Side-chain swaps in a minibinder against DSBA oxidoreductase

This site on bacterial DSBA oxidoreductase sets loops with exposed polar groups beside a helix bearing both greasy and charged side chains. A binder has to cover the nonpolar surface while compensating any polar group it strips of water.

The target sequence is: MITTATGELSLPVSDRDHIRGPKNAPVTLVEYSDYECPYCGRAHFIVKELQQLTGDLMRFVYRHFPLTSVHPHAEQAAEAAEAAGAQGKFWEMHNHLLEHQQALDRKHLIEYAANLGLDVPRFSHELAEHAHVARIREDLLSGIQSGVNGTPTFFINGVRHDGSYDLRSLLAAIQNAAES

The starting minibinder, 71 residues long, is: QEYGLKMGSPAFTLFNGLEFFLKTGFKREEWEGFLKNVKKQSPETRRLVFEQFKARYPENYELLLEIYKEV

A model of the two together, with the target as the first chain:
Amino acid sequence: MITTATGELSLPVSDRDHIRGPKNAPVTLVEYSDYECPYCGRAHFIVKELQQLTGDLMRFVYRHFPLTSVHPHAEQAAEAAEAAGAQGKFWEMHNHLLEHQQALDRKHLIEYAANLGLDVPRFSHELAEHAHVARIREDLLSGIQSGVNGTPTFFINGVRHDGSYDLRSLLAAIQNAAES
Amino acid sequence: QEYGLKMGSPAFTLFNGLEFFLKTGFKREEWEGFLKNVKKQSPETRRLVFEQFKARYPENYELLLEIYKEV
Repeated sequence: MITTATGELSLPVSDRDHIRGPKNAPVTLVEYSDYECPYCGRAHFIVKELQQLTGDLMRFVYRHFPLTSVHPHAEQAAEAAEAAGAQGKFWEMHNHLLEHQQALDRKHLIEYAANLGLDVPRFSHELAEHAHVARIREDLLSGIQSGVNGTPTFFINGVRHDGSYDLRSLLAAIQNAAES
Repeated sequence: QEYGLKMGSPAFTLFNGLEFFLKTGFKREEWEGFLKNVKKQSPETRRLVFEQFKARYPENYELLLEIYKEV
């Protein structure tokens, strides 16, 4: 069921979002995603290849959609990404979490922060106090309002991509959106 | 595992959201926005969400209903 009735993004992309790629790219790809979801792990590599292939055509936005009912570490992994982001390392932690989905318990998250050179006491404190949960709740609510029913879900220039999210399908949709 | 709701269904997604908000701290405005969405769903989806919530969180069910009536 689409919560916006049109399959359109209900919360516009803004400076609050985690954005990678050219600020003025003609195409914005938004992903609602869960760090513990195996499909999101696969999509991660597809997105990396898309970024290589599209160059300045596309910018990428990641929004949290933790499926905590079925993924016991998804929420704390999202918190780890945000805590790393507070120290300027969101994308580094983001990549690492998706590439190590079998190791998302608190002990591993702290180890990842140390390996990235973060202030580990600060990182650990922010996880313990749930300092970033409000941000994650905002993303989750926005996804539900936008008709997200599972992960990963992609929006291209604000319109939900209902097709396959394999490389060929996403690339074709992105190129088509750029021609608009 | 799902709590009797099919993963990927609107009912599962809405229940997951309510559960997340309940477990991570209650903010009425988030529940209001969420329940406006539930009100737009099919009667079957609404029934599944409320039945699952009542079964799982009976102590919070009256609050859910109060907010739902207000939106």

All structures and outcomes here come from computation, not from measurements of binding. Each variant is made from and compared with the reference, the best design so far, and every swap is in the binder.

How do E19N and T24E, both in the first helix, affect the starting design? Together they are predicted to impair binding severely. In the reference, binder E19 hydrogen-bonds to target S69, while binder T24 touches target V133 and makes a backbone hydrogen bond to R137. The variant cannot be placed reliably on the target, and the effects of its swaps cannot be separated.

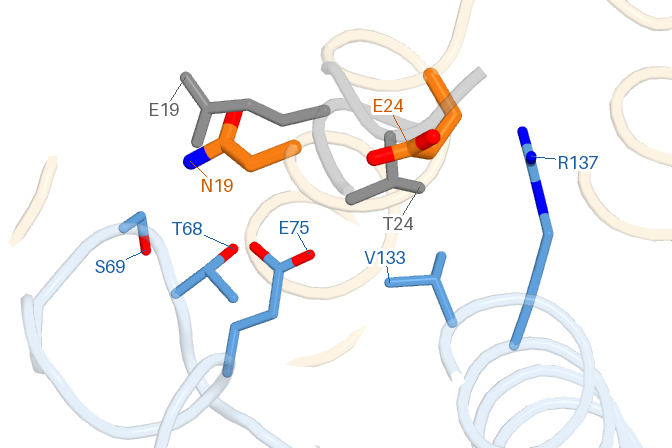
E19N and T24E near target T68, S69, E75, V133 and R137, with old side chains in gray, new ones in orange and target residues in blue. Only one of the repeated predictions is pictured each time, with dashes for its possible hydrogen bonds; the text counts only contacts that most of the models share.

What does F20I do in the same helix? It is predicted to impair binding sharply. The binder's ring lies against target P66, T68, E75, I136, R137 and L140, bridging loop and helices. Isoleucine yields no dependable complex, perhaps because it is too short to span that gap.

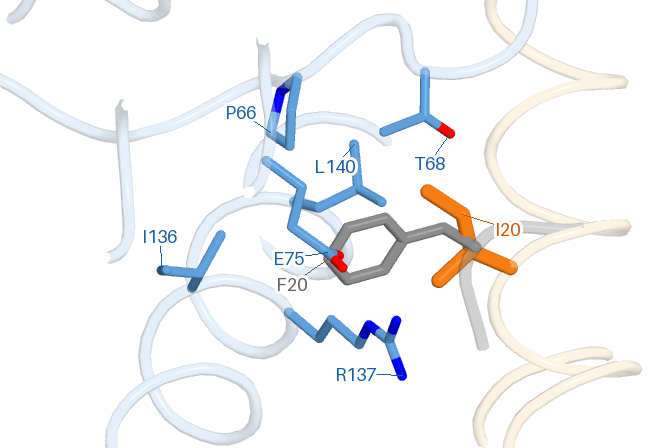
F20I among target P66, T68, E75, I136, R137 and L140.

What follows from G8S in the binder's opening loop? Binding is predicted to improve, and this variant becomes the reference. Glycine only grazes target N149, and serine has no lasting contact. Elsewhere, binder F20, F34 and N37 gain packing against target V133, L140 and I144, respectively, so the benefit may be indirect.

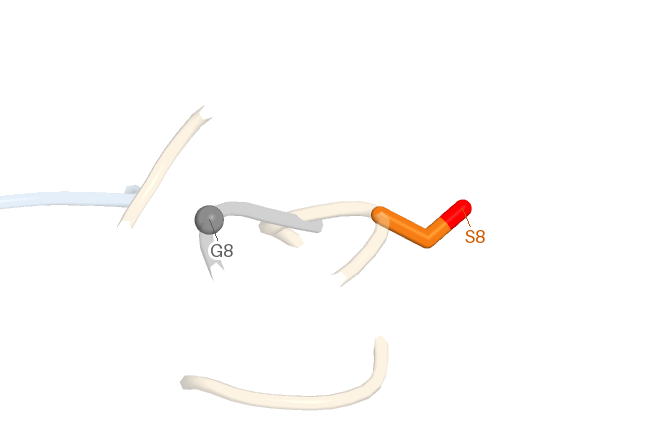
G8S, with the old binder overlaid on the new pose and no target residue close enough to draw.

How does E2K, a charge reversal in that loop, fare? Predicted binding is essentially unchanged, and the reference stays. Neither side chain engages the target steadily, which may explain the indifference, although binder E30 loses its packing against target R137.

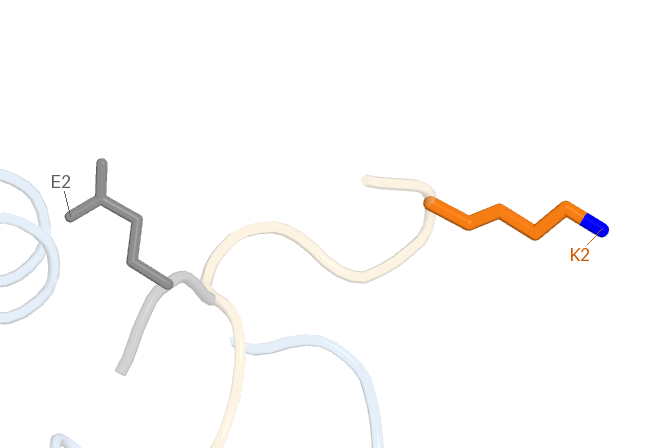
E2K, with the old binder overlaid on the new pose and no target residue in drawing range.

What happens when F20N is paired with E30L in the second helix? The pair is predicted to impair binding greatly, leaving no trustworthy bound structure. A small polar amide replaces the ring between target loop and helices, and leucine cannot keep binder E30's salt bridge to target R137. Either loss could contribute.

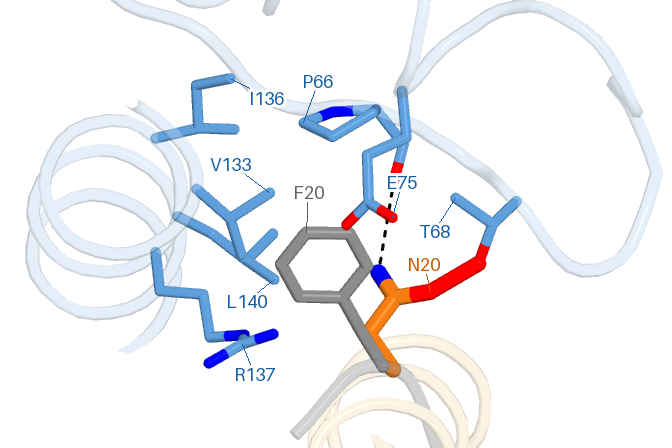
F20N with target P66, T68, E75, V133, I136, R137 and L140.

What about Y3F in the opening loop with N16L in the first helix? These swaps are predicted to impair binding heavily. Binder Y3 only brushes target Y39, whereas binder N16 hydrogen-bonds to the backbone of target P66, T68 and S69. Leucine's side chain cannot do this, making it the likelier cause, but the variant has no reliable placement and isolates neither swap.

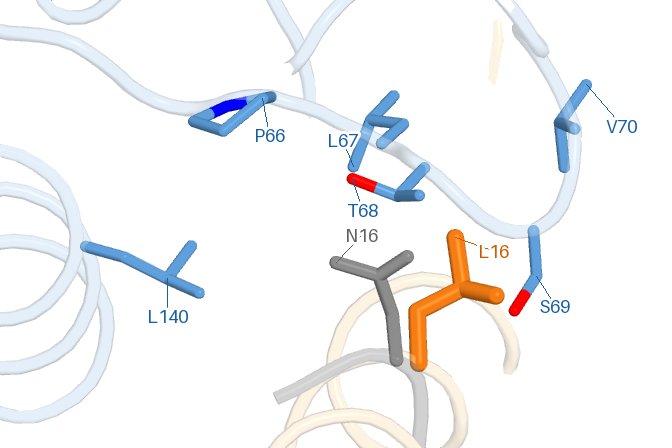
N16L beside target P66, L67, T68, S69, V70 and L140.

What comes of a large aromatic swap, E2W, in the opening loop? It leaves predicted binding about level and is not kept. Unlike glutamate, tryptophan rests on target S69 and V70 and hydrogen-bonds to the S69 backbone, while binder G25 gains a backbone hydrogen bond to target R137. Added contacts alone do not guarantee a better prediction.

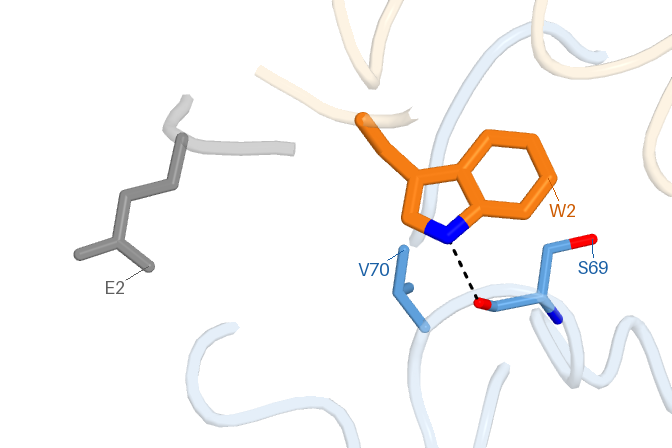
E2W near target S69 and V70, with the old binder overlaid on the new pose.

How does Q1M at the binder's tip compare? It makes no appreciable difference to predicted binding, so the reference stands. Neither glutamine nor methionine settles against the target.

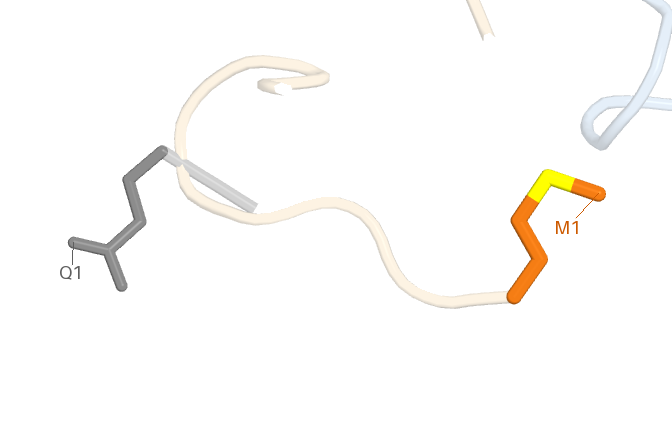
Q1M, with the old binder overlaid on the new pose and no target residue near enough to show.

What does F20I do now that the binder carries S8? Again it is predicted to impair binding severely. The ring's contacts now extend to target V133, and isoleucine once more gives no credible complex.

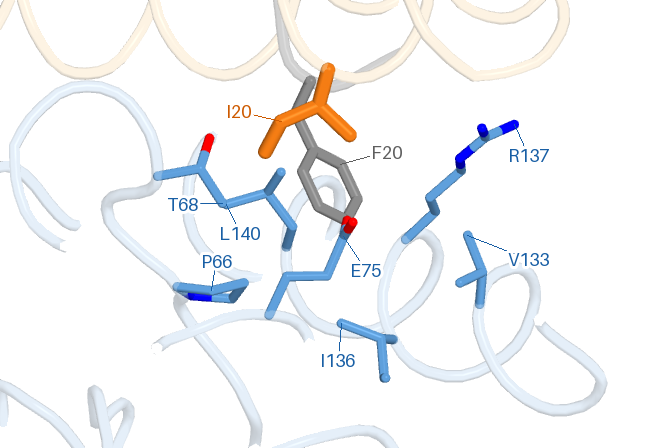
F20I amid target P66, T68, E75, V133, I136, R137 and L140.

What is the effect of T24K in the first helix? This swap is predicted to impair binding strongly. Threonine sits against target V133 with its backbone bonded to R137, but the lysine variant finds no convincing fit. A long, positive side chain may crowd this spot or repel that arginine. Crowding would also fit the earlier T24E variant, though it carries another swap.

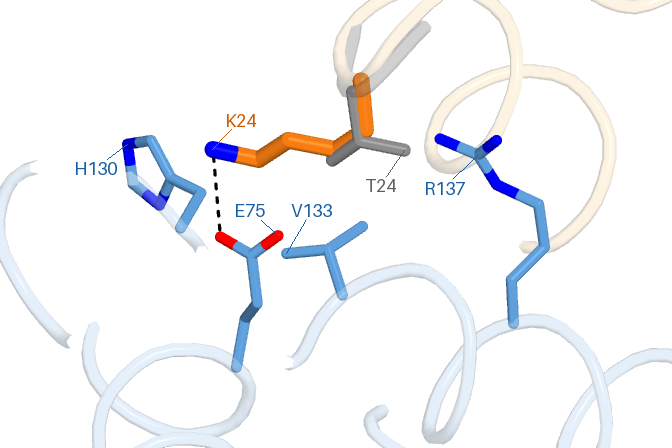
T24K near target E75, H130, V133 and R137.

How does N37V in the second helix turn out? It is predicted to improve binding greatly and enters the reference. Asparagine touches target I144 and hydrogen-bonds to its backbone, while valine gives up that bond and lies against both I144 and Q145. A compact nonpolar group plausibly suits this helical surface better. Binder S8 also gains a backbone hydrogen bond to target N149, and binder P10 and T13 reach target M1 and I2, respectively.

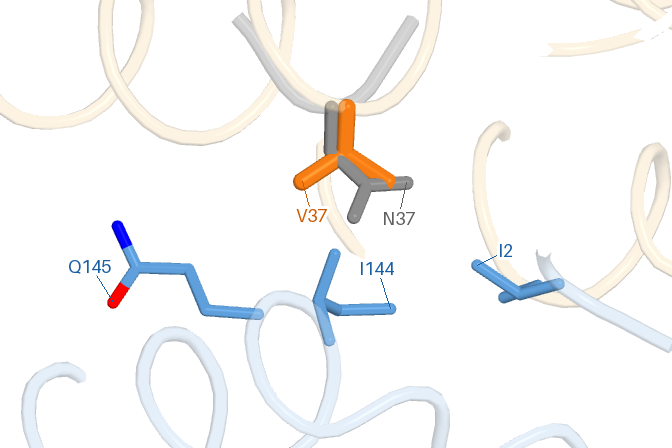
N37V with target I2, I144 and Q145.

What does F12I change, early in the first helix? It is predicted to impair binding, though less drastically than the swaps of binder F20. Phenylalanine covers target S69 and V70, while isoleucine holds no steady contact, probably for lack of reach. Binder Y3, M7 and S8 lose contacts too.

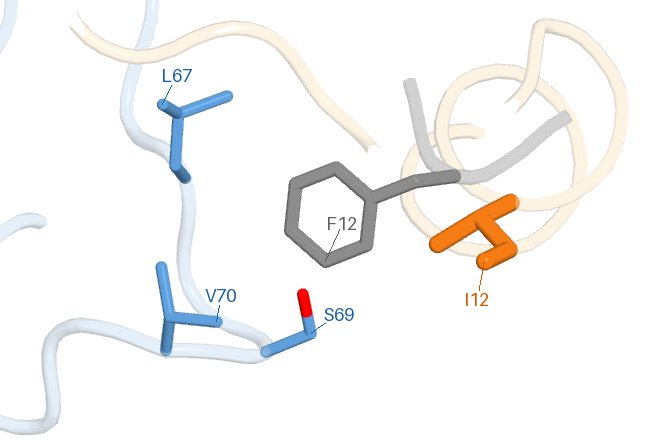
F12I beside target L67, S69 and V70.

How do F15N and F20I behave together in that helix? The combination is predicted to impair binding badly. Binder F15 only skims target S69, and asparagine has no stable contact there. Of the F20 ring's partners, isoleucine retains just target E75 and L140, and the binder shifts, its E2 forming a salt bridge with target R42. F20I alone is damaging in earlier variants, so the part played by F15N is unclear.

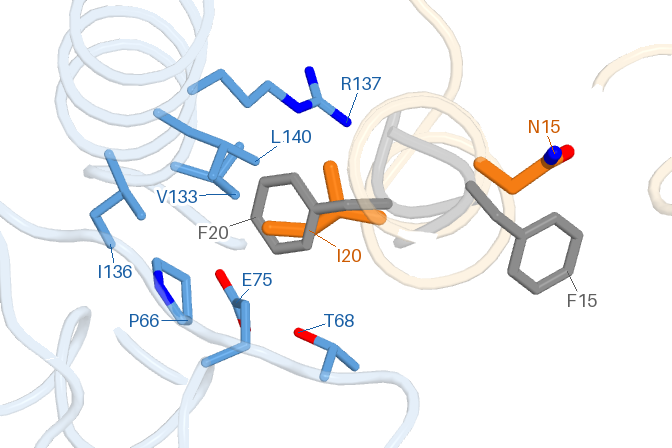
F15N and F20I with target P66, T68, E75, V133, I136, R137 and L140.

What does N16L do by itself? Alone, it is predicted to impair binding by a wide margin. Asparagine's hydrogen bonds to the target's P66, T68 and S69 backbone and to the S69 side chain vanish, and leucine merely grazes S69 and V70. New contacts from binder L5 and M7 do not compensate, suggesting that this target loop needs a polar partner.

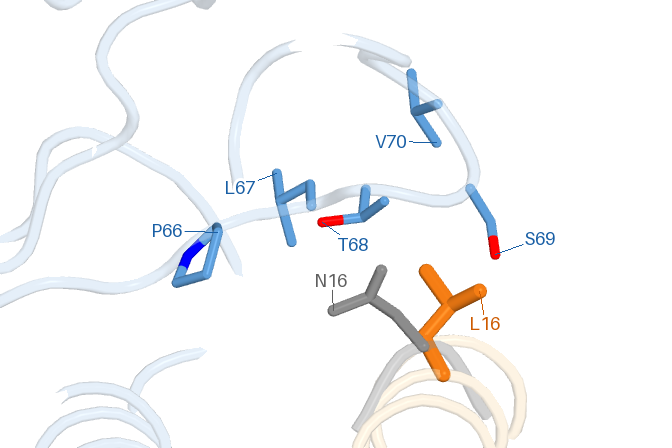
N16L against target P66, L67, T68, S69 and V70.

What results from N16H with Q41I, in the loop after the second helix? Jointly they are predicted to impair binding severely, and no reliable complex emerges. Histidine is polar but may not reproduce asparagine's bonding geometry. Binder Q41 touches target I2 and T3 and hydrogen-bonds to the T3 backbone, which an isoleucine side chain cannot do. Either swap could be responsible.

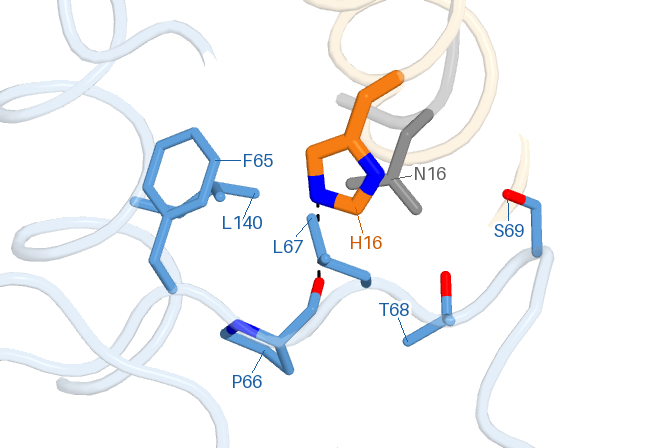
N16H near target F65, P66, L67, T68, S69 and L140.

How does a larger ring, F21W, fare in the first helix? It is predicted to impair binding steeply. Both rings lie against target R137, L140 and L141, so the contacts do not explain the result. Tryptophan's bulk may fit less comfortably.

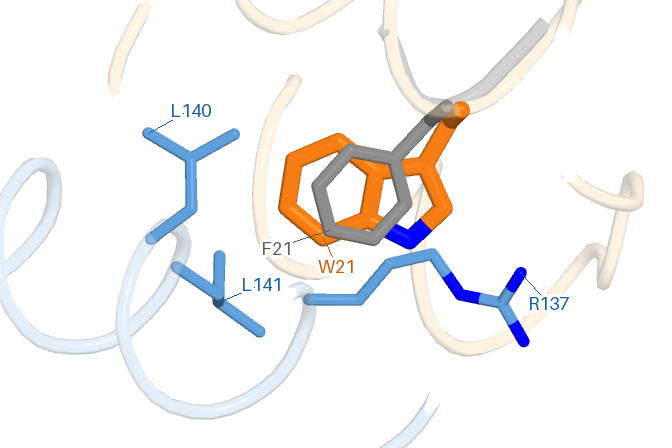
F21W beside target R137, L140 and L141.

What happens with S8G in the opening loop and F34V in the second helix? The pair is predicted to improve binding, and both swaps are kept. Serine's backbone hydrogen bond to target N149 dwindles to a glancing touch with glycine, and valine only brushes target L141 and I144, where phenylalanine packs. Binder F12 gains target L67, while binder L14 loses target I144. These contacts do not readily explain the gain, and neither swap can be credited alone.

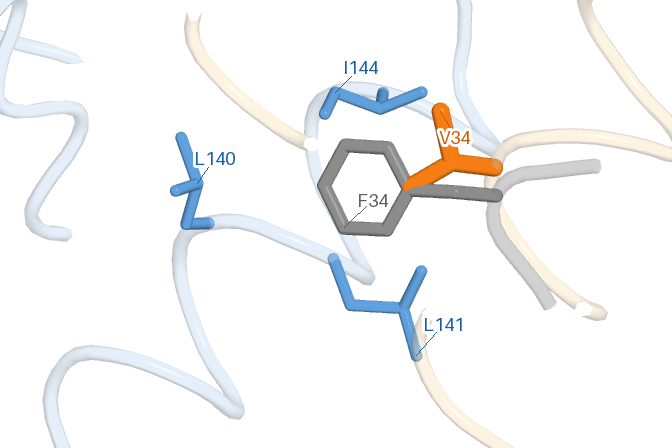
F34V near target L140, L141 and I144.

That variant is the best overall, with a confidently modelled interface and predicted binding far better than the starting design's. Since binder position 8 returns to glycine, it differs from the start only by F34V and N37V.

Its sequence is: QEYGLKMGSPAFTLFNGLEFFLKTGFKREEWEGVLKVVKKQSPETRRLVFEQFKARYPENYELLLEIYKEV

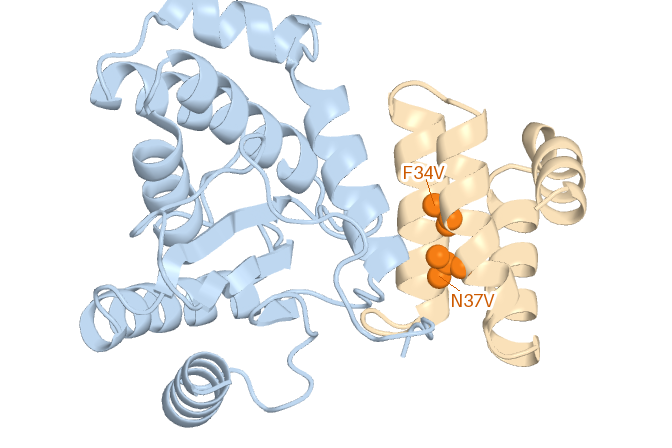
The whole final complex, with the target pale blue, the binder pale orange and side chains that differ from the start as orange spheres.

The predictions favor a binder whose first helix carries the interface: N16 as a small amide bonding to the target's P66 to S69 loop, and phenylalanines at 12, 20 and 21 covering that loop and the helical face around target R137 and L140. They also favor compact T24 and nonpolar V37, the latter against target I144 and Q145, and they accept valine at 34 alongside G8. The best design retains the polar contacts of binder T13, E19, E30 and Q41, though none is tested alone. The swaps tried at binder positions 1 and 2 offer little. Those to avoid, by these predictions, are leucine at 16, isoleucine at 12 or 20, tryptophan at 21 and lysine at 24, while histidine at 16, asparagine at 20 and glutamate at 24 are suspect from paired swaps.